# Reading a minibinder's interface with a bacterial ATPase

The target is a bacterial ATPase.

Target sequence: MKLVVVGNEEECLGFSLAGVEGLVVEEESMFIERMQQLFNDKEVGVIAVADRYFSLFSDRFSGVVKQRAIPAVVFIPSMDGTHHQSSLKEYLASILGIQL

Starting minibinder: SWDKLVKRAIKPLYQLSLAAIEHLKQGGSLTLVEFVLENFENLKEKVSEEYRKEIEKLEKELKEVVEEILNN

A model of the two together, with the target as the first chain:
């Protein structure tokens, strides 16, 4: 099984440097086509999607996701640098409701 | 330079770690966490000691958070 990231060219390049396979999508029609291809690929276990596509994905694929356990679809936070958090532990304490 | 390219990889791994944690918290499998940890290991082999320590810190934090989720 493999992980595929769906995002723009800059995002996919950054993930490729981290060793993560990317599939470049620049517009909505391409996003729909590429996601359909990924859902038909038995080798894909997880799809990580740029979070700006959350609404489009929800509108077009929510029925598919509810019927299938694989692939899992997850959404990746923005890469624009708004994440000035000091550590993963602090971020997770905030979303899990636990103290560091 | 090589170090400059490696720095561009740290942020994507951080973002995947956030997604993996959210996925696990929602009842997902460890599969995404395992992919992220594997990529941390690959990246650590390619970098200078200064950046390796930074990557090891992120890797350690991810493992600690995963343990917290699994224990709660």
């Amino acid at each position: 099984m493999k992980l595929v990231v769906v995002g723009n060219e800059e995002e996919c390049l950054g993930f490729s440097l981290a060793g993560v396979e990317g599939l470049v999508v620049e517009e909505e029609s391409m996003f729909i086509e590429r996601m359909q291809q990924l859902f038909n690929d038995k080798e894909v276990g997880v799809i990580a999607v740029a979070d700006r596509y959350f609404s489009l994905f929800s509108d077009r694929f929510s029925g598919v996701v509810k019927q299938r356990a694989i692939p899992a679809v997850v959404f990746i936070p923005s890469m624009d640098g708004t994440h000035h958090q000091s550590s993963l532990k602090e971020y997770l304490a905030s979303i899990l409701g636990i103290q560091l | 330079s090589w170090d400059k390219l490696v720095k561009r990889a740290i942020k994507p791994l951080y973002q995947l770690s956030l997604a993996a944690i959210e996925h696990l918290k929602q009842g997902g499998s460890l599969t995404l966490v395992e992919f992220v940890l594997e990529n941390f290991e690959n990246l650590k082999e390619k970098v200078s000691e200064e950046y390796r320590k930074e990557i090891e810190k992120l890797e350690k934090e991810l493992k600690e958070v995963v343990e917290e989720i699994l224990n709660n």

All structures and binding effects described here are computed predictions, not laboratory measurements.

## 1. Pro12Asn and Glu68Ile

Binder Pro12, in helix 1, rests against target Gly14, Phe15 and Met79, while binder Glu68, in helix 3, just grazes target Ile98. With both mutated, the variant scores far above the start and becomes the running best.

Asn12 keeps the Phe15 contact and hydrogen bonds to the backbone of target Glu11, and Ile68 meets target Leu92. Removing proline may relax the helix, and isoleucine suits a nonpolar neighbor, but the two contributions cannot be separated.

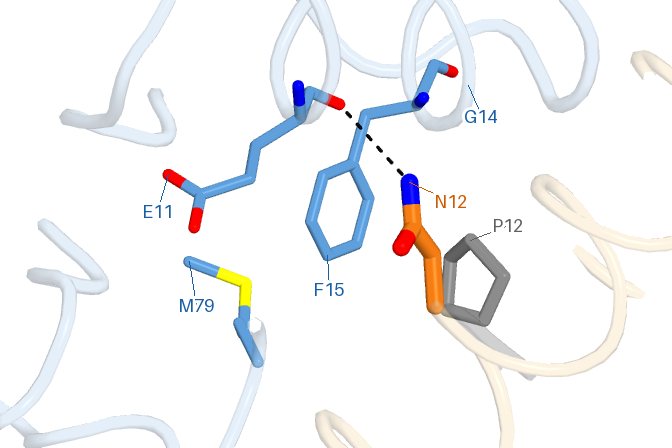
Pro12Asn, with the old side chain in gray, the new one in orange, and target Glu11, Gly14, Phe15 and Met79 in blue. Throughout, dashed lines are the polar contacts of just the one model drawn; the description keeps to bonds found in a majority of the models.

## 2. Leu18Tyr

Binder Leu18, in helix 1, sits among target Pro77, Leu88 and Tyr91. The predicted effect of tyrosine is strongly negative, so leucine stays.

Tyr18 hydrogen bonds to the backbone of target Ser86 but loses Pro77, and binder Tyr14 gives up its own bond to that backbone. The larger ring probably displaces its neighbors.

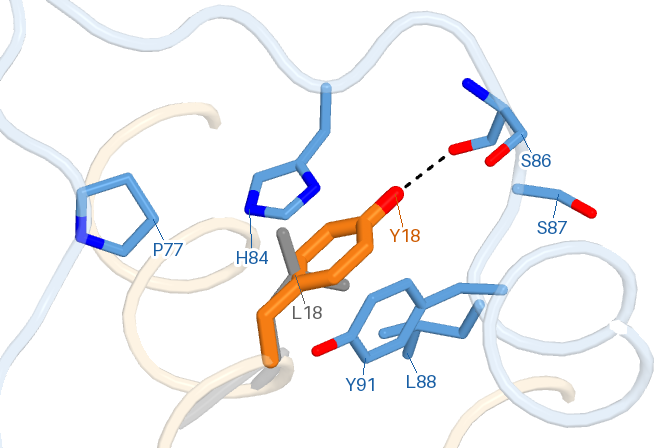
Leu18Tyr beside target Pro77, Ser86, Leu88 and Tyr91.

## 3. Asn12Val and Ser17Met

In binder helix 1, Asn12 contacts target Glu11 and Phe15, and Ser17 touches target Leu88. This pair scores far below the running best and is dropped.

The complex cannot be modelled reliably, so there are no contacts to explain the result. Valine's poor fit in helices and methionine's extra bulk are both possible causes.

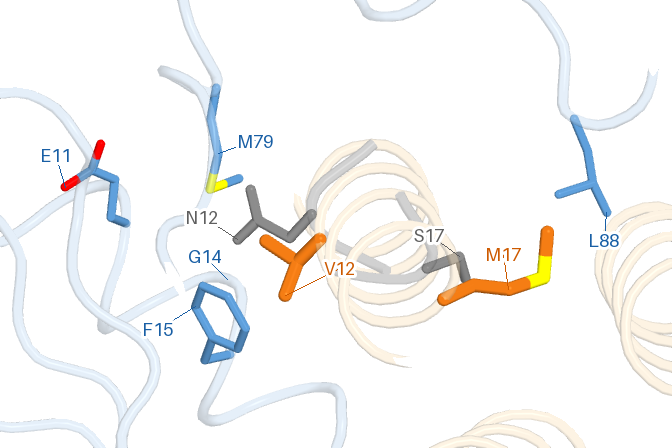
Asn12Val and Ser17Met, with target Glu11, Phe15 and Leu88.

## 4. Tyr14Ser and Gln15His

Binder Tyr14, in helix 1, touches target Gln85 and Leu88 and bonds to the Ser86 backbone. Its neighbor Gln15 skims the target from Ile76 to Met79. Mutating both has a large negative predicted effect, and neither change is kept.

His15 reaches target Pro77 and His83, but Ser14 retains only a faint contact with Leu88, and binder Leu16 and Leu18 each lose some packing. Either mutation could be loosening this stretch.

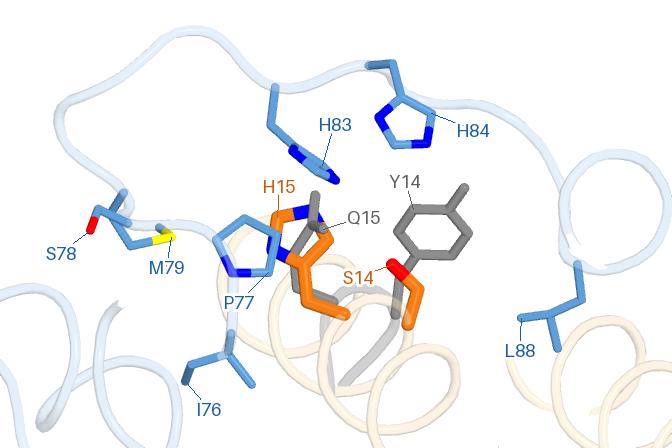
Tyr14Ser and Gln15His near target Pro77, His83 and Leu88.

## 5. Asn39Ala

Binder Asn39, in helix 2, lies against target Val20. The alanine variant scores above the running best and takes its place.

Ala39 only brushes target Ala18 and Val20, yet binder Asn42 now meets target Ala18 and binder Leu13 meets target Phe15. A smaller side chain seems to let the surrounding surfaces settle together.

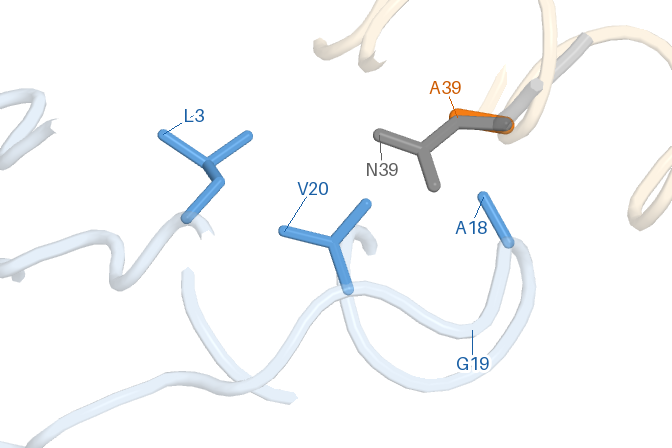
Asn39Ala facing target Leu3, Ala18, Gly19 and Val20.

## 6. Ala19His

Binder Ala19, in helix 1, makes light contact with the target from Val74 to Pro77. Histidine here scores far below the running best and is set aside.

His19 bonds to the backbone of target Phe75, but binder Asn12 loses its bond to target Glu11, and binder Ala9 and Asn12 both leave target Gly14. The ring likely wedges the helix away from the surface.

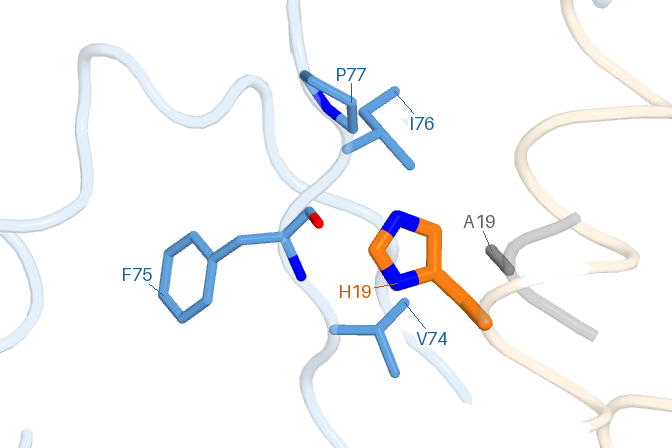
Ala19His alongside target Val74, Phe75, Ile76 and Pro77.

## 7. Thr31Glu and Leu32Val

In binder helix 2, Thr31 hardly reaches target Val46, while Leu32 nestles against target Leu3 and Val74. The predicted effect is neutral, and the running best stands.

Glu31 finds no lasting partner, and Val32 exchanges Leu3 for Val46 while keeping Val74. This nonpolar patch appears to accept either aliphatic side chain.

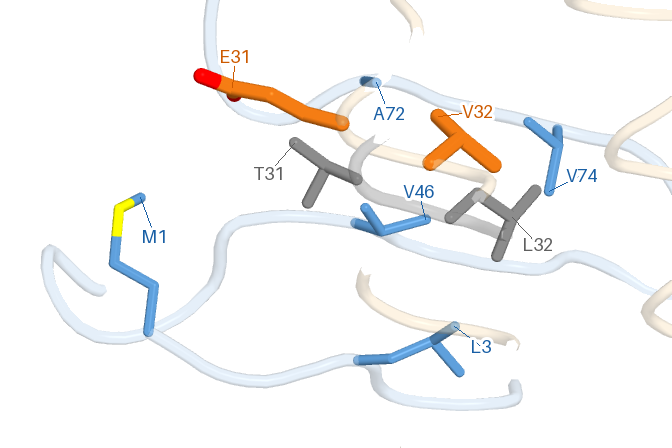
Thr31Glu and Leu32Val over target Leu3, Val46 and Val74.

## 8. Leu16Phe and Leu58His

Binder Leu16, in helix 1, presses on target Phe15 and Ile76, and binder Leu58, in helix 3, grazes target Leu88. The variant scores below the running best, so both leucines remain.

Phe16 keeps those partners and adds target Leu3, which binder Leu32 loses. His58 still only grazes Leu88. The phenyl ring may compete for space, or histidine may suit the binder's own packing less well.

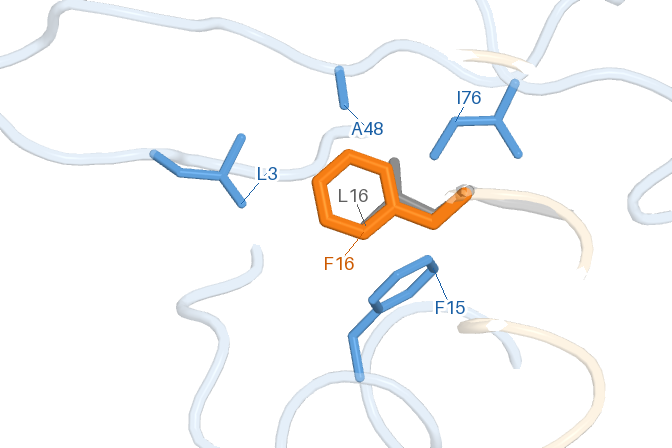
Leu16Phe among target Leu3, Phe15, Ala48 and Ile76.

## 9. Ala19Leu and Lys46Glu

Binder Ala19 skims target Val74 through Pro77. Binder Lys46, in helix 2, touches target Leu17 and bonds to its backbone. Together the mutations have a strongly negative predicted effect and are discarded.

Leu19 contacts target Val74 and Ile76, but binder Leu18 parts from Pro77 and binder His23 from Val74. Glu46 still touches Leu17, without the hydrogen bond. Taken with Ala19His, this suggests crowding at position 19, though the lost bond may also matter.

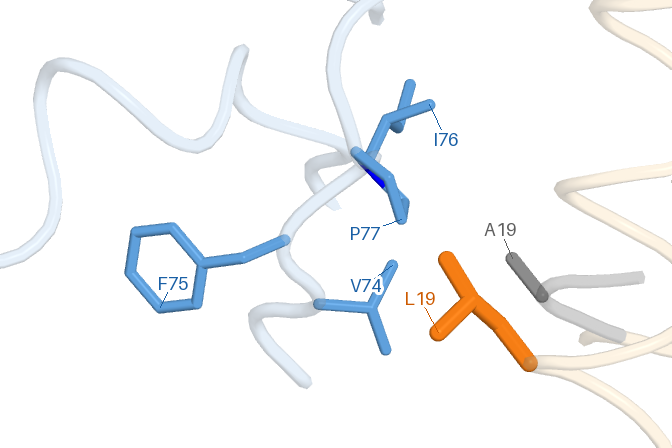
Ala19Leu against target Val74, Phe75, Ile76 and Pro77.

## 10. Phe35Tyr

Binder Phe35, in helix 2, covers target Met1, Lys2, Leu3 and Val46. Tyrosine scores about level with the running best and is not adopted.

Tyr35 preserves most of the packing and bonds to the backbones of Met1 and Lys2. Those bonds may merely repay the cost of taking a hydroxyl out of water.

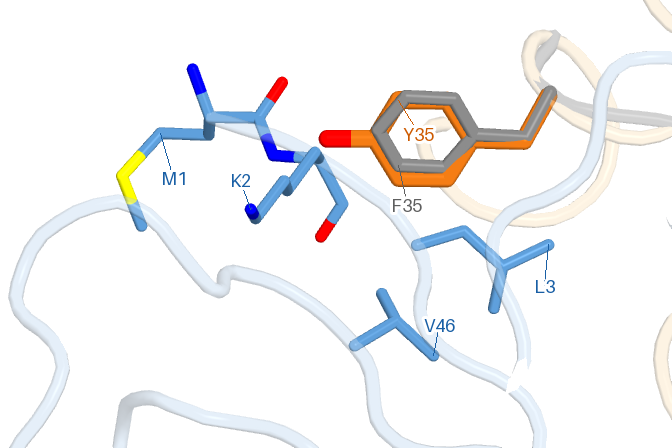
Phe35Tyr beside target Met1, Lys2, Leu3 and Val46.

## 11. Glu22Lys and Glu61Asp

Binder Glu22, in helix 1, lightly touches target Tyr91 and Ile95. Binder Glu61, in helix 3, hydrogen bonds to target Ser87 and the backbones of Leu88 and Lys89. The prediction is essentially unchanged, and both glutamates stay.

Lys22 remains peripheral, while the shorter Asp61 touches Leu88 but loses the hydrogen bonds. That network apparently contributes little, unless the lysine offsets its loss.

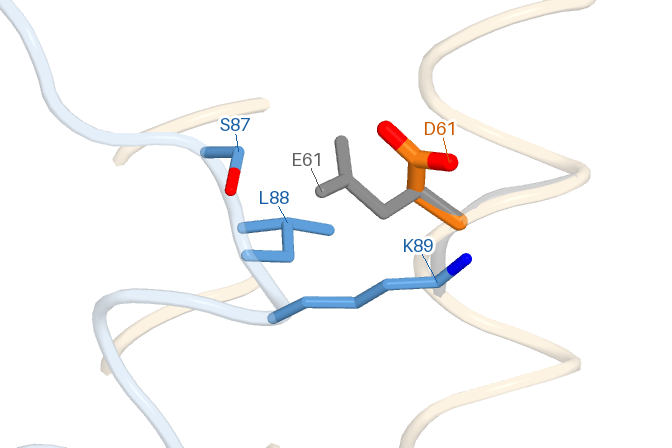
Glu61Asp next to target Ser87, Leu88 and Lys89.

## 12. Arg8Tyr and Asn12Phe

Binder Arg8, in helix 1, forms a salt bridge with target Glu10 and touches Gly14. One turn along, binder Asn12 contacts target Glu11, Gly14 and Phe15. The aromatic pair scores far below the running best and is rejected.

Both rings find new target partners: Tyr8 reaches Met79 and the Pro77 backbone, and Phe12 reaches Val5, Val20 and Ile76. However, the salt bridge disappears, and binder Leu13 and Leu16 lose target Phe15. The rings probably disrupt more useful packing than they supply.

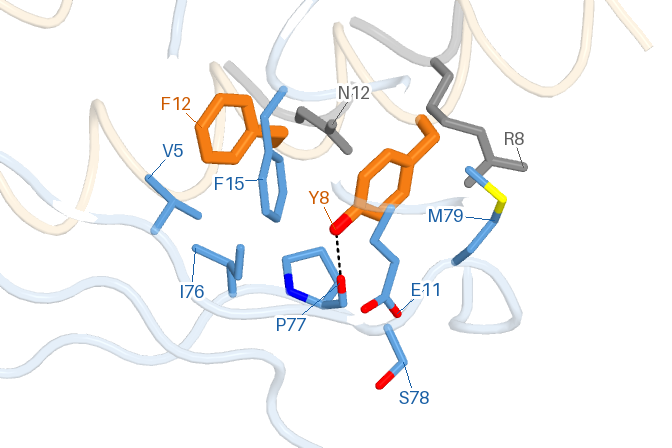
Arg8Tyr and Asn12Phe amid target Val5, Glu11, Phe15, Ile76 and Met79.

## 13. Tyr14Glu and Leu18Ile

Binder Tyr14 bonds to target Ser86 and touches Leu88, while binder Leu18 contacts target Pro77, Leu88 and Tyr91. The variant roughly ties with the running best, which is retained.

Ile18 keeps leucine's partners, and Glu14 holds on to Leu88 without bonding to Ser86. Packing seems to matter more here than those hydrogen bonds.

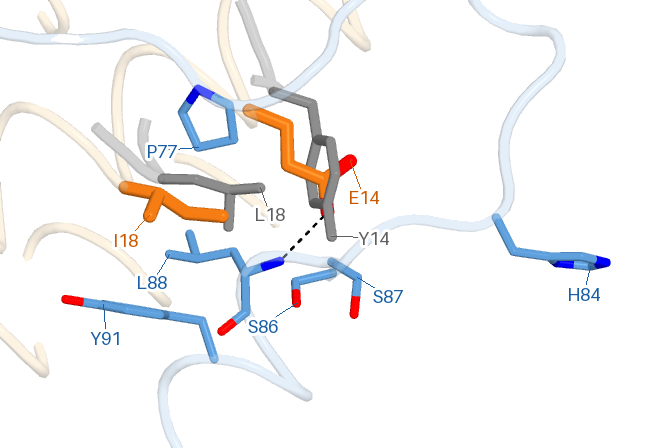
Tyr14Glu and Leu18Ile near target Pro77, Ser86, Leu88 and Tyr91.

## 14. Leu62Phe

Binder Leu62, in helix 3, leans on target Leu88. Phenylalanine has no clear predicted effect and is not carried forward.

Phe62 touches the same residue, suggesting that either nonpolar side chain can do this job.

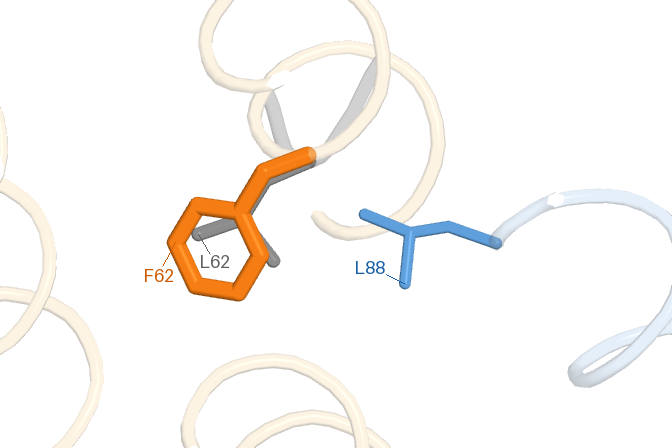
Leu62Phe beside target Leu88.

## 15. Arg8Lys and Ala39Ile

Binder Arg8 pairs with target Glu10 and touches Gly14, and binder Ala39 brushes target Ala18 and Val20. The predicted effect is negative, leaving the running best in place.

Lys8 preserves arginine's contacts, including the salt bridge. Ile39 presses on Val20, while binder Leu13 loses target Phe15 and Ala18. Bulk at position 39 is the likelier cause, given Asn39Ala, although this variant does not isolate it.

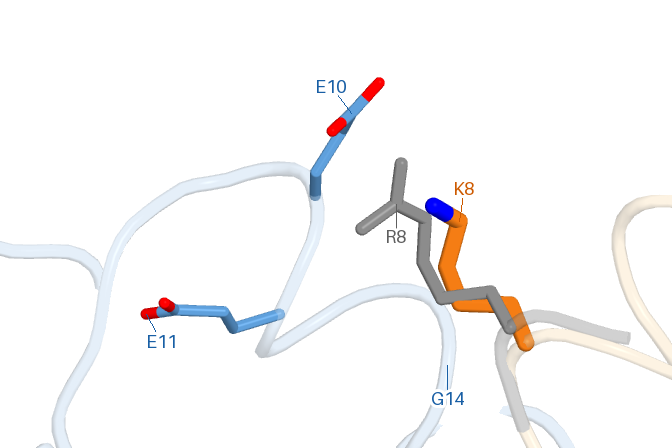
Arg8Lys with target Glu10, Glu11 and Gly14.

## 16. Asn12Leu

Binder Asn12 bonds to the backbone of target Glu11 and touches Gly14 and Phe15. Leucine scores on a par with the running best, so asparagine stays.

Leu12 replaces the hydrogen bond with packing across target Glu11, Gly14, Phe15 and Met79. The bond therefore looks dispensable, and any benefit from Pro12Asn may come mainly from removing proline.

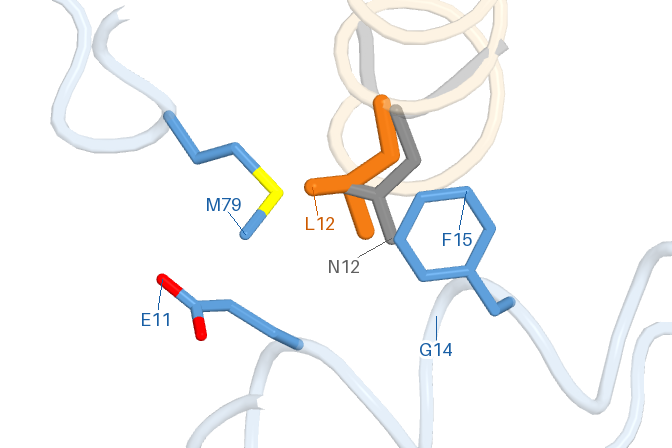
Asn12Leu against target Glu11, Gly14, Phe15 and Met79.

## What this target wants from a binder

The best design overall is variant 5, which carries Pro12Asn, Asn39Ala and Glu68Ile. It scores far above the start, and its interface is predicted with confidence.

Final sequence: SWDKLVKRAIKNLYQLSLAAIEHLKQGGSLTLVEFVLEAFENLKEKVSEEYRKEIEKLEKELKEVVEIILNN

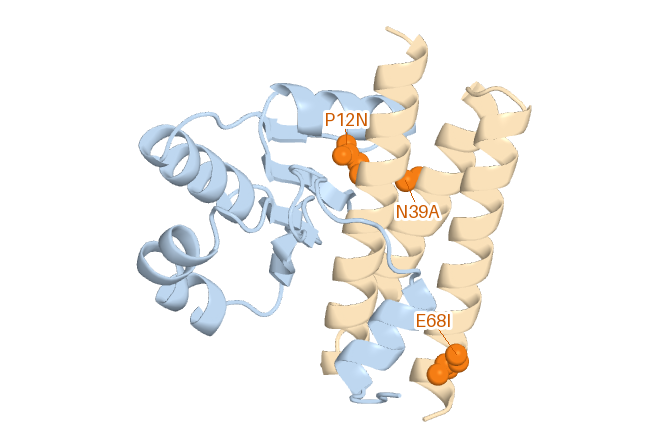
The final complex, with the target in pale blue, the binder in pale orange and the side chains that differ from the start as orange spheres.

The predictions favor a largely nonpolar interface centered on binder helix 1. Its Leu13 and Leu16 cover target Phe15, and an aliphatic residue at position 18 fits among target Pro77, Leu88 and Tyr91. Binder position 12 accepts asparagine or leucine, and binder Arg8 complements target Glu10.

In helix 2, an aliphatic residue at 32 and an aromatic one at 35 cover target Leu3, Val46 and Val74. In helix 3, leucine or phenylalanine at 62 meets target Leu88, while binder Val65, Ile68 and Ile69 gather around target Leu92.

The predictions also favor alanine at binder positions 19 and 39, where extra bulk appears to push neighbors off the target. They disfavor tyrosine at 18 and, with the uncertainty of paired mutations, aromatic rings at 8, 12 and 16, Val12 with Met17, and Ser14 with His15. Above all, they argue against adding a hydrogen bond or a larger side chain at the expense of the packing around it.